# Editing a nanobody against RimO

The target was the MTTase N-terminal domain of ribosomal protein uS12 methylthiotransferase RimO from Carboxydothermus hydrogenoformans.

Target sequence: MKYFILSLGCTKNQADSEVIMGILESKGYVRSLNPEESDLLIVNTCGFIAAAIEESIEEILNLVHLKKPGQKILVAGCLVQREGKELAKHLPEVDLFFTPREINNLDKLLADLGE

Starting nanobody, numbered sequentially along the chain: DVQLVESGGGLVQPGGSLRLSCAASGFVSSLRSMGWFRQAPGKEREFIGAISIRFDYLFYAVSEKGRFTISRDNSKNTLYLQMNSLRPEDTAVYYCAAASQDSFFEYLFKYWGQGTLVTVSS

The predicted pose of the binder on its target:
């Protein structure tokens, strides 16, 4: 019912995050600023420079560390576009990786997760 | 500054086992991850695995068959690579590496040891 979203990086990522939020809210999700009370935990990653990649990995691990049964972790953004296969290998607790091009299909991707 | 020193390399027969050690010294409190890479002659360096120090979380250990295990001794700032069921294709220089952020991408590891040679040969 609730979602938490962390948007990393630049103004472009913020625009993508607003599209993600709009889709989730059209499905009845309500934004929460508290990841512990949220059903969906979302990181919109940045992969443009090394420092952004490092920040993206660290924030994903923060969510993995606090993940409880019933929570779903979603990882989006250009780091997924660049390195999605390697991310999935090393981060099995993430339930869905999707690229910027896949944002408009998020409804179907969430249905496949049983959301 | 951080120094990494590998040890435990050598000659081993196929099917044998070997345990590599990597001692970290200097400004080790800045480290967030430590890992192992290897480079066989004429090949690109490849990632074996790494551990997040803060989360005690293992990023992908390389062995497809569970032959390699990474562990860490926090009290000694030492990273280990246990290698079992060794094959001639495991012959390589093995490198310890470390980063000030959690990482599994080679280009994010900034500190590197000199390497230790492992030769698997009958």
């Amino acid at each position: 019912m609730k979602y938490f979203i962390l948007s990393l990086g630049c103004t472009k990522n913020q625009a993508d995050s607003e599209v993600i939020m709009g889709i989730l809210e059209s499905k009845g999700y309500v934004r929460s600023l508290n990841p512990e009370e949220s059903d969906l935990l979302i990181v919109n990653t940045c992969g443009f420079i090394a420092a952004a990649i490092e920040e993206s990995i660290e924030e994903i691990l923060n969510l993995v560390h606090l993940k409880k049964p019933g929570q779903k972790i979603l990882v989006a953004g250009c780091l997924v576009q660049r390195e999605g296969k390697e991310l999935a290998k090393h981060l099995p607790e993430v339930d869905l990786f999707f690229t910027p091009r896949e944002i408009n299909n998020l409804d179907k991707l969430l249905a496949d997760l049983g959301e | 500054d951080v120094q990494l020193v590998e040890s435990g390399g050598g000659l081993v027969q196929p099917g044998g086992s070997l345990r590599l050690s990597c001692a970290a010294s200097g400004f080790v409190s800045s480290l967030r991850s430590m890992g192992w890479f290897r480079q066989a002659p004429g090949k690109e360096r490849e990632f074996i695995g790494a551990i997040s120090i803060r989360f005690d979380y293992l990023f992908y250990a390389v062995s497809e068959k569970g032959r390699f295990t990474i562990s860490r001794d926090n009290s000694k700032n030492t990273l280990y690579l246990q290698m079992n069921s060794l094959r001639p294709e495991d012959t390589a220089v093995y490198y310890c590496a470390a980063a000030s952020q959690d990482s599994f991408f080679e280009y994010l590891f900034k500190y590197w040891g000199q390497g230790t040679l492992v030769t698997v040969s009958s």

Every structure and effect on binding described here was predicted by computer, not measured.

## The CDR2 and CDR3 loops

The first step combined F55Y, D102Y and F105V, which greatly hurt predicted binding. Originally, the binder's F55 lay against target L61, N62 and H65, its D102 against target L61, and its F105 against target I53, I57, E83, E86 and L87. Valine may have been too small for that broad patch, but the variant had no reliable pose to check.

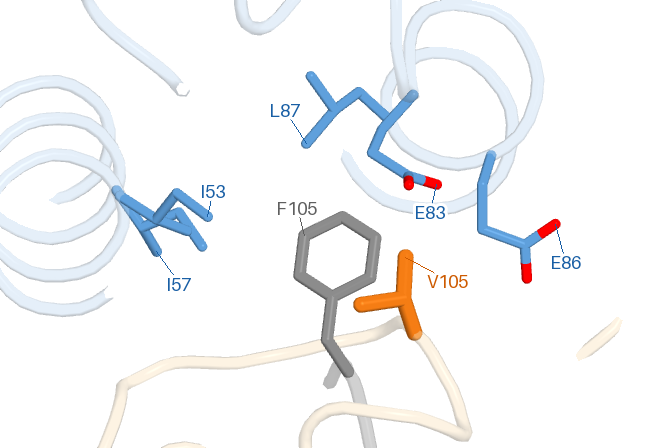
F105V near target I53, I57, E83, E86 and L87, with the old side chain gray, the new one orange and target residues blue. In every panel, a dashed line is a polar contact in that particular model; the discussion ignores those that don't recur across predictions.

The R54K and F104I edits reduced expected affinity. The binder's R54 had formed a salt bridge with target E58, and its F104 had nestled among target I57, L87, H90 and L91. Charge and hydrophobicity were conserved, hinting that shape mattered, though the new contacts were uncertain.

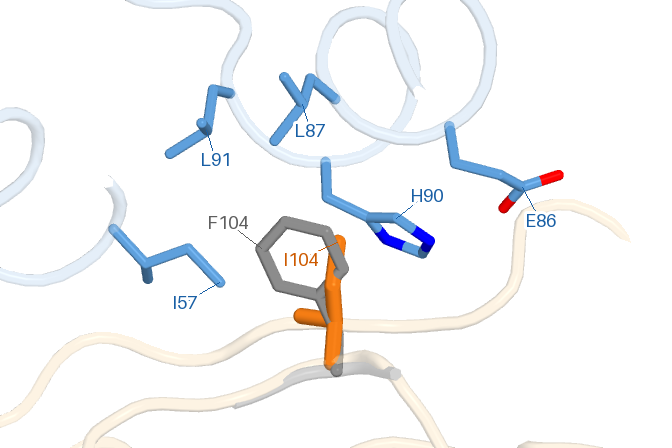
F104I beside target I57, L87, H90 and L91.

Following F55D, Y57K and F104I, the nanobody was predicted to bind far less tightly. Its Y57 had touched target L61, V64 and E93, hydrogen bonding to E93 and the H90 backbone. Removing three aromatic rings probably cost substantial packing, and no convincing complex emerged.

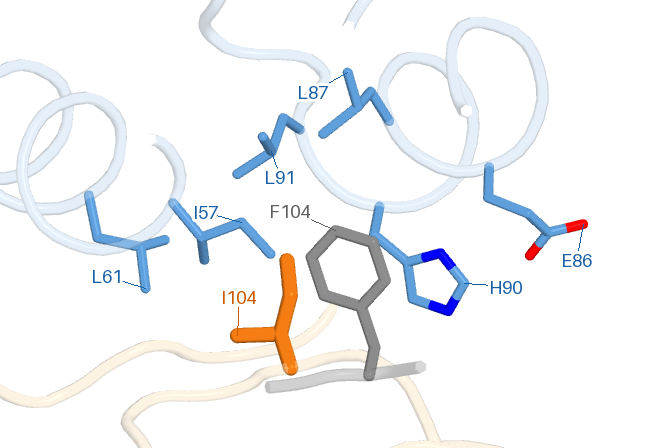
F104I with target I57, L61, L87 and H90.

With Y57R alone, modelled binding was greatly enhanced. Arginine gave up the ring's packing but kept the hydrogen bond to target H90's backbone and formed a salt bridge with target E93. A long, positively charged side chain apparently suited this acidic spot. Elsewhere, binder Y107 gained contact with target E83. This variant replaced the starting nanobody as the working design.

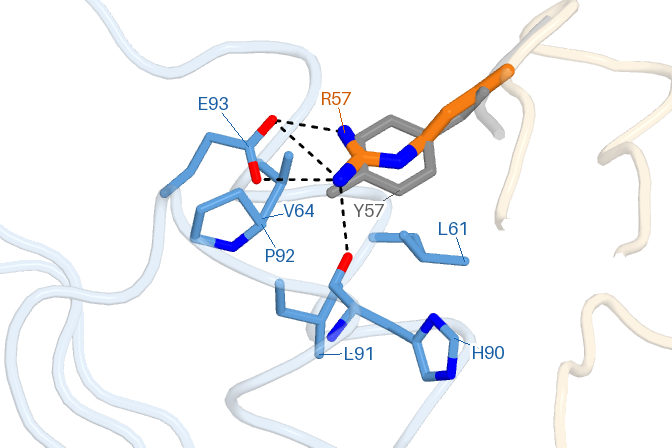
Y57R beside target L61, V64, H90 and E93.

The predicted consequence of F104P and L108Q was much weaker binding. Binder F104 had rested on target L87, H90 and L91, and binder L108 on target A50 and E54. Proline constrains the backbone and glutamine is polar, so either could have spoiled this packing; the variant could not be placed reliably.

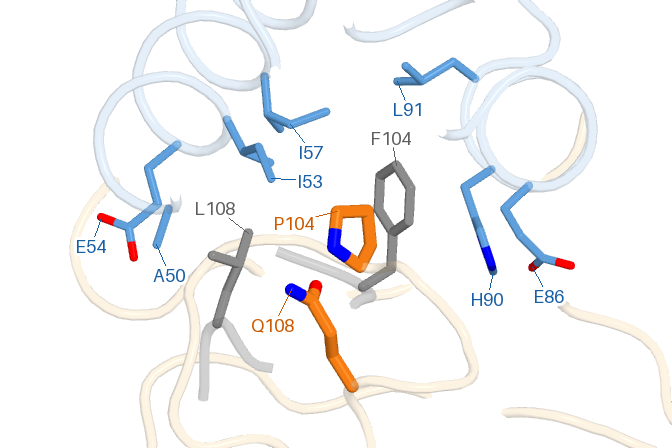
F104P and L108Q near target A50, E54, H90 and L91.

F55P probably made a much worse binder. The phenylalanine had covered target L61 and H65, whereas proline only grazed H65. This single edit suggested that the ring's packing mattered, although proline may also have distorted CDR2.

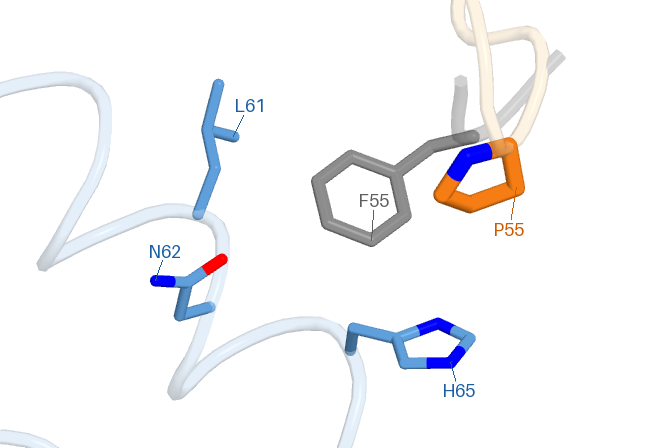
F55P facing target L61, N62 and H65.

Next came F55N with F104I, which badly hurt computed binding. The pair removed the binder's rings from target L61 and H65 and from the patch around target H90, leaving no dependable pose. Small, polar asparagine was plausibly a poor partner for leucine.

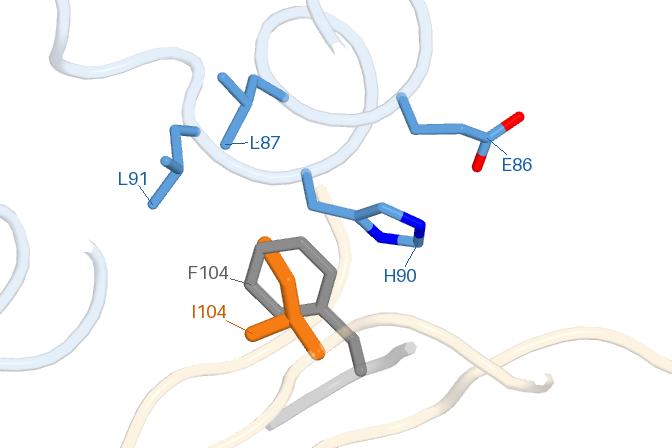
F104I near target E86, L87, H90 and L91.

Together, S52I, Q101G and F104I enhanced predicted affinity. Binder S52 had made no steady contact, but isoleucine reached target L61, adding hydrophobic packing. Binder G101 scarcely met target E54, where glutamine had rested, and binder I104 retained only target H90. The binder's R54 also traded its salt bridge with target E58 for a hydrogen bond to that residue's backbone. No edit could be credited alone, but F104I was evidently tolerable in this company. All three entered the working design.

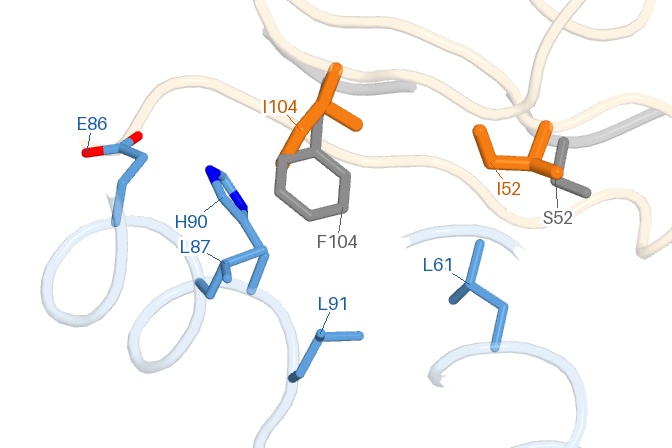
F104I and S52I with target L61, L87, H90 and L91.

After the reversions R57Y and I104F, the nanobody was expected to bind less tightly. Binder Y57 lay against target L61, L91 and E93, and binder F104 regained target L87. The salt bridge to E93 gave way to a hydrogen bond, however, and that loss may have outweighed the added packing.

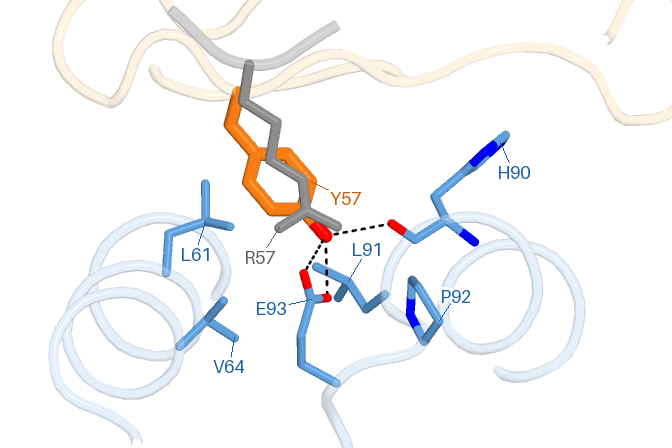
R57Y beside target L61, H90, L91 and E93.

With R54Y and I104F, modelled binding improved, and both edits joined the working design. Binder R54 had hydrogen bonded to target N62 and the E58 backbone, while tyrosine found no lasting partner. Binder F104 spread across target I57, L87 and H90, a plausible source of the gain, though not isolated here. Since the previous step also included I104F, R57Y looked the likelier cause of that earlier decline.

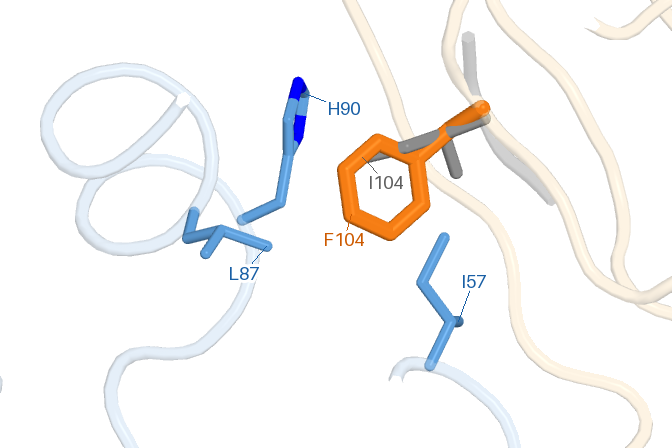
I104F among target I57, L87 and H90.

## Around target L61 and H90

The computed result of F55W, F59V and Y107L was sharply weakened binding. Binder F55 had contacted target E58, L61 and N62, and binder F59 target H90. Binder Y107 had touched target I53, R82 and E83, making a hydrogen bond to E83 that leucine's side chain cannot form. One enlarged ring and two lost ones may have disrupted the fit, but the pose was too uncertain to say.

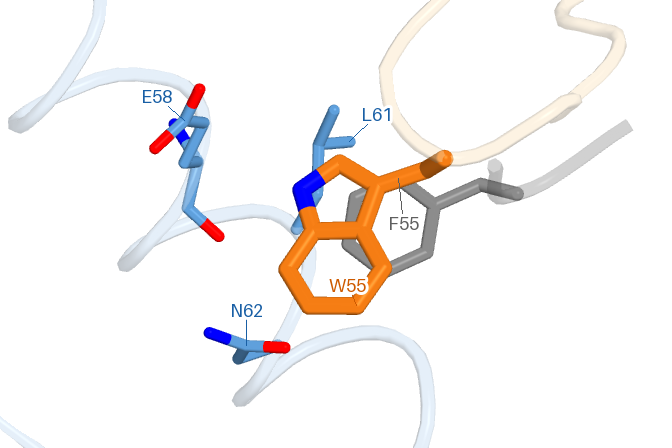
F55W facing target E58, L61 and N62.

R57K, S103V and F104H gave what was probably a far worse binder, with no trustworthy placement. Binder S103 had only brushed target I57. Lysine kept the charge of binder R57, but perhaps could not engage both target E93 and the H90 backbone, while histidine offered a more polar ring to target I57 and L87.

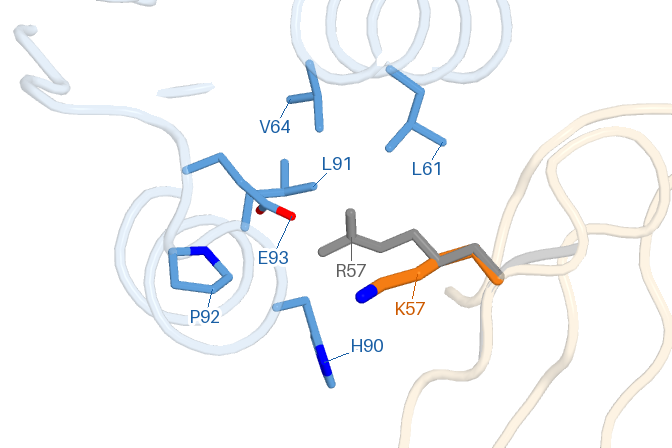
R57K near target L61, H90 and E93, with the variant laid onto the earlier design's pose.

## CDR3 and the acidic helices

Combining I52A, G101Q and D102S hurt predicted binding. Binder S102 replaced a like-charge pairing with hydrogen bonds to target E58, and binder Q101 settled against target E54, both seemingly favorable. However, binder A52 lost isoleucine's faint contacts with target I57 and L61, and binder R57 and F104 lost target L61 and I57, respectively. That hydrophobic contact may have mattered more.

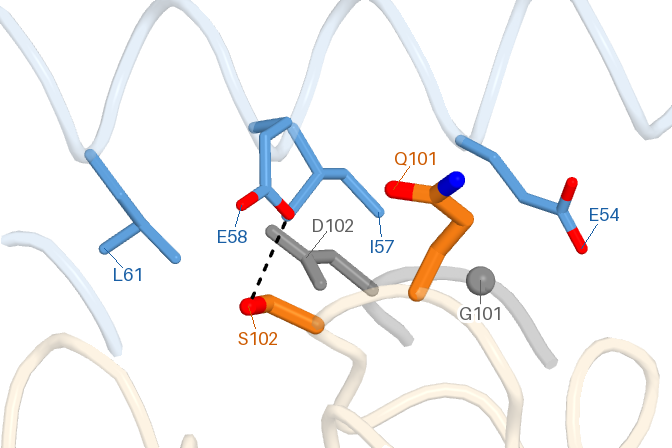
D102S and G101Q beside target E54, I57, E58 and L61.

The G101L and Y107Q edits greatly reduced expected affinity. Leucine added bulk where glycine had skimmed target E54, and glutamine replaced the ring lying on target I53, R82 and E83. Without a credible pose, crowding and lost packing both remained possible.

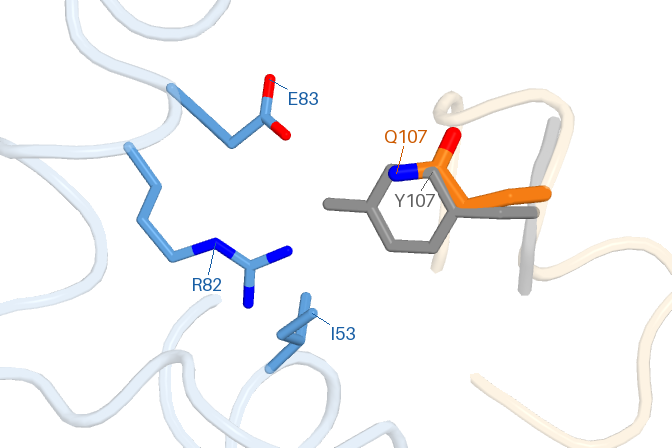
Y107Q near target I53, R82 and E83.

Following F105Y, the nanobody was predicted to bind less tightly. Tyrosine kept contact with target I57, E83 and E86 but lost L87. Binder F104 also lost that leucine, and binder Y107 stopped packing against target E83. The added hydroxyl seemed to unsettle the whole aromatic cluster.

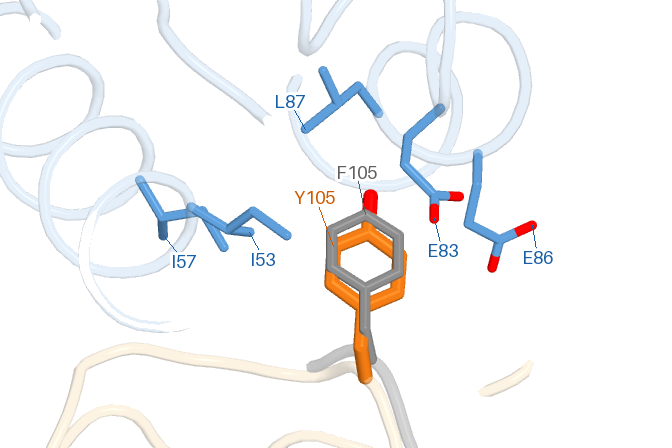
F105Y among target I57, E83, E86 and L87.

With G101Q alone, modelled binding was greatly diminished. Glutamine made fuller contact with target E54, yet binder R57 again lost target L61, and binder F104 again lost target I57. Glycine may have allowed a loop shape that seated these other side chains better.

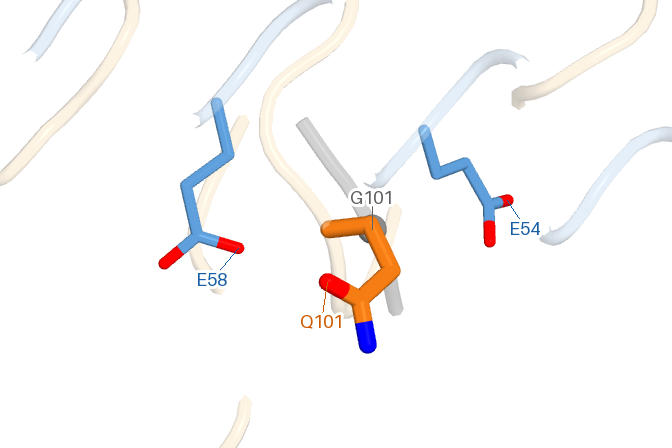
G101Q beside target E54 and E58.

## The whole interface

The best design carried S52I, R54Y, Y57R and Q101G. Its predicted binding was far better than the starting nanobody's, and its interface was modelled confidently.

Final sequence: DVQLVESGGGLVQPGGSLRLSCAASGFVSSLRSMGWFRQAPGKEREFIGAIIIYFDRLFYAVSEKGRFTISRDNSKNTLYLQMNSLRPEDTAVYYCAAASGDSFFEYLFKYWGQGTLVTVSS

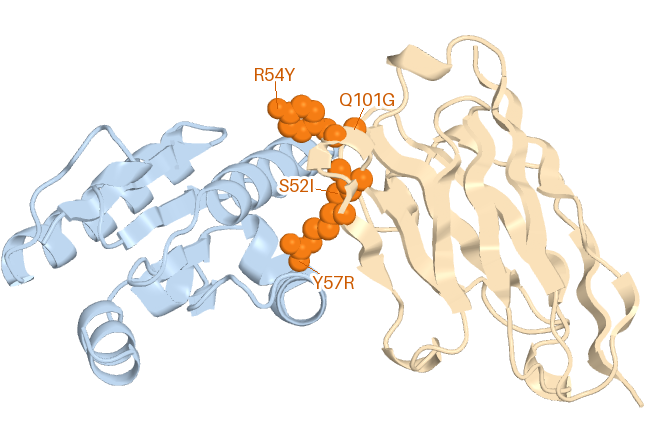
The final complex, with the target pale blue, the binder pale orange and side chains that differ from the start as orange spheres.

For this target, the predictions favored aromatic packing alongside a well-placed positive charge. Arginine suited binder position 57, engaging target E93 and the H90 backbone, while the unedited binder R32 paired with target E58. Phenylalanine suited binder position 55, over target L61, and positions 104 and 105, over target I57 and L87, although isoleucine at 104 was tolerated in one combination. Glycine was preferred at binder position 101. Support for the binder's I52, Y54, F59, Y107 and L108 was less direct, because they changed only in groups.

The predictions argued against proline at binder position 55, an added hydroxyl at 105 and larger side chains at 101, even when a replacement gained a contact of its own.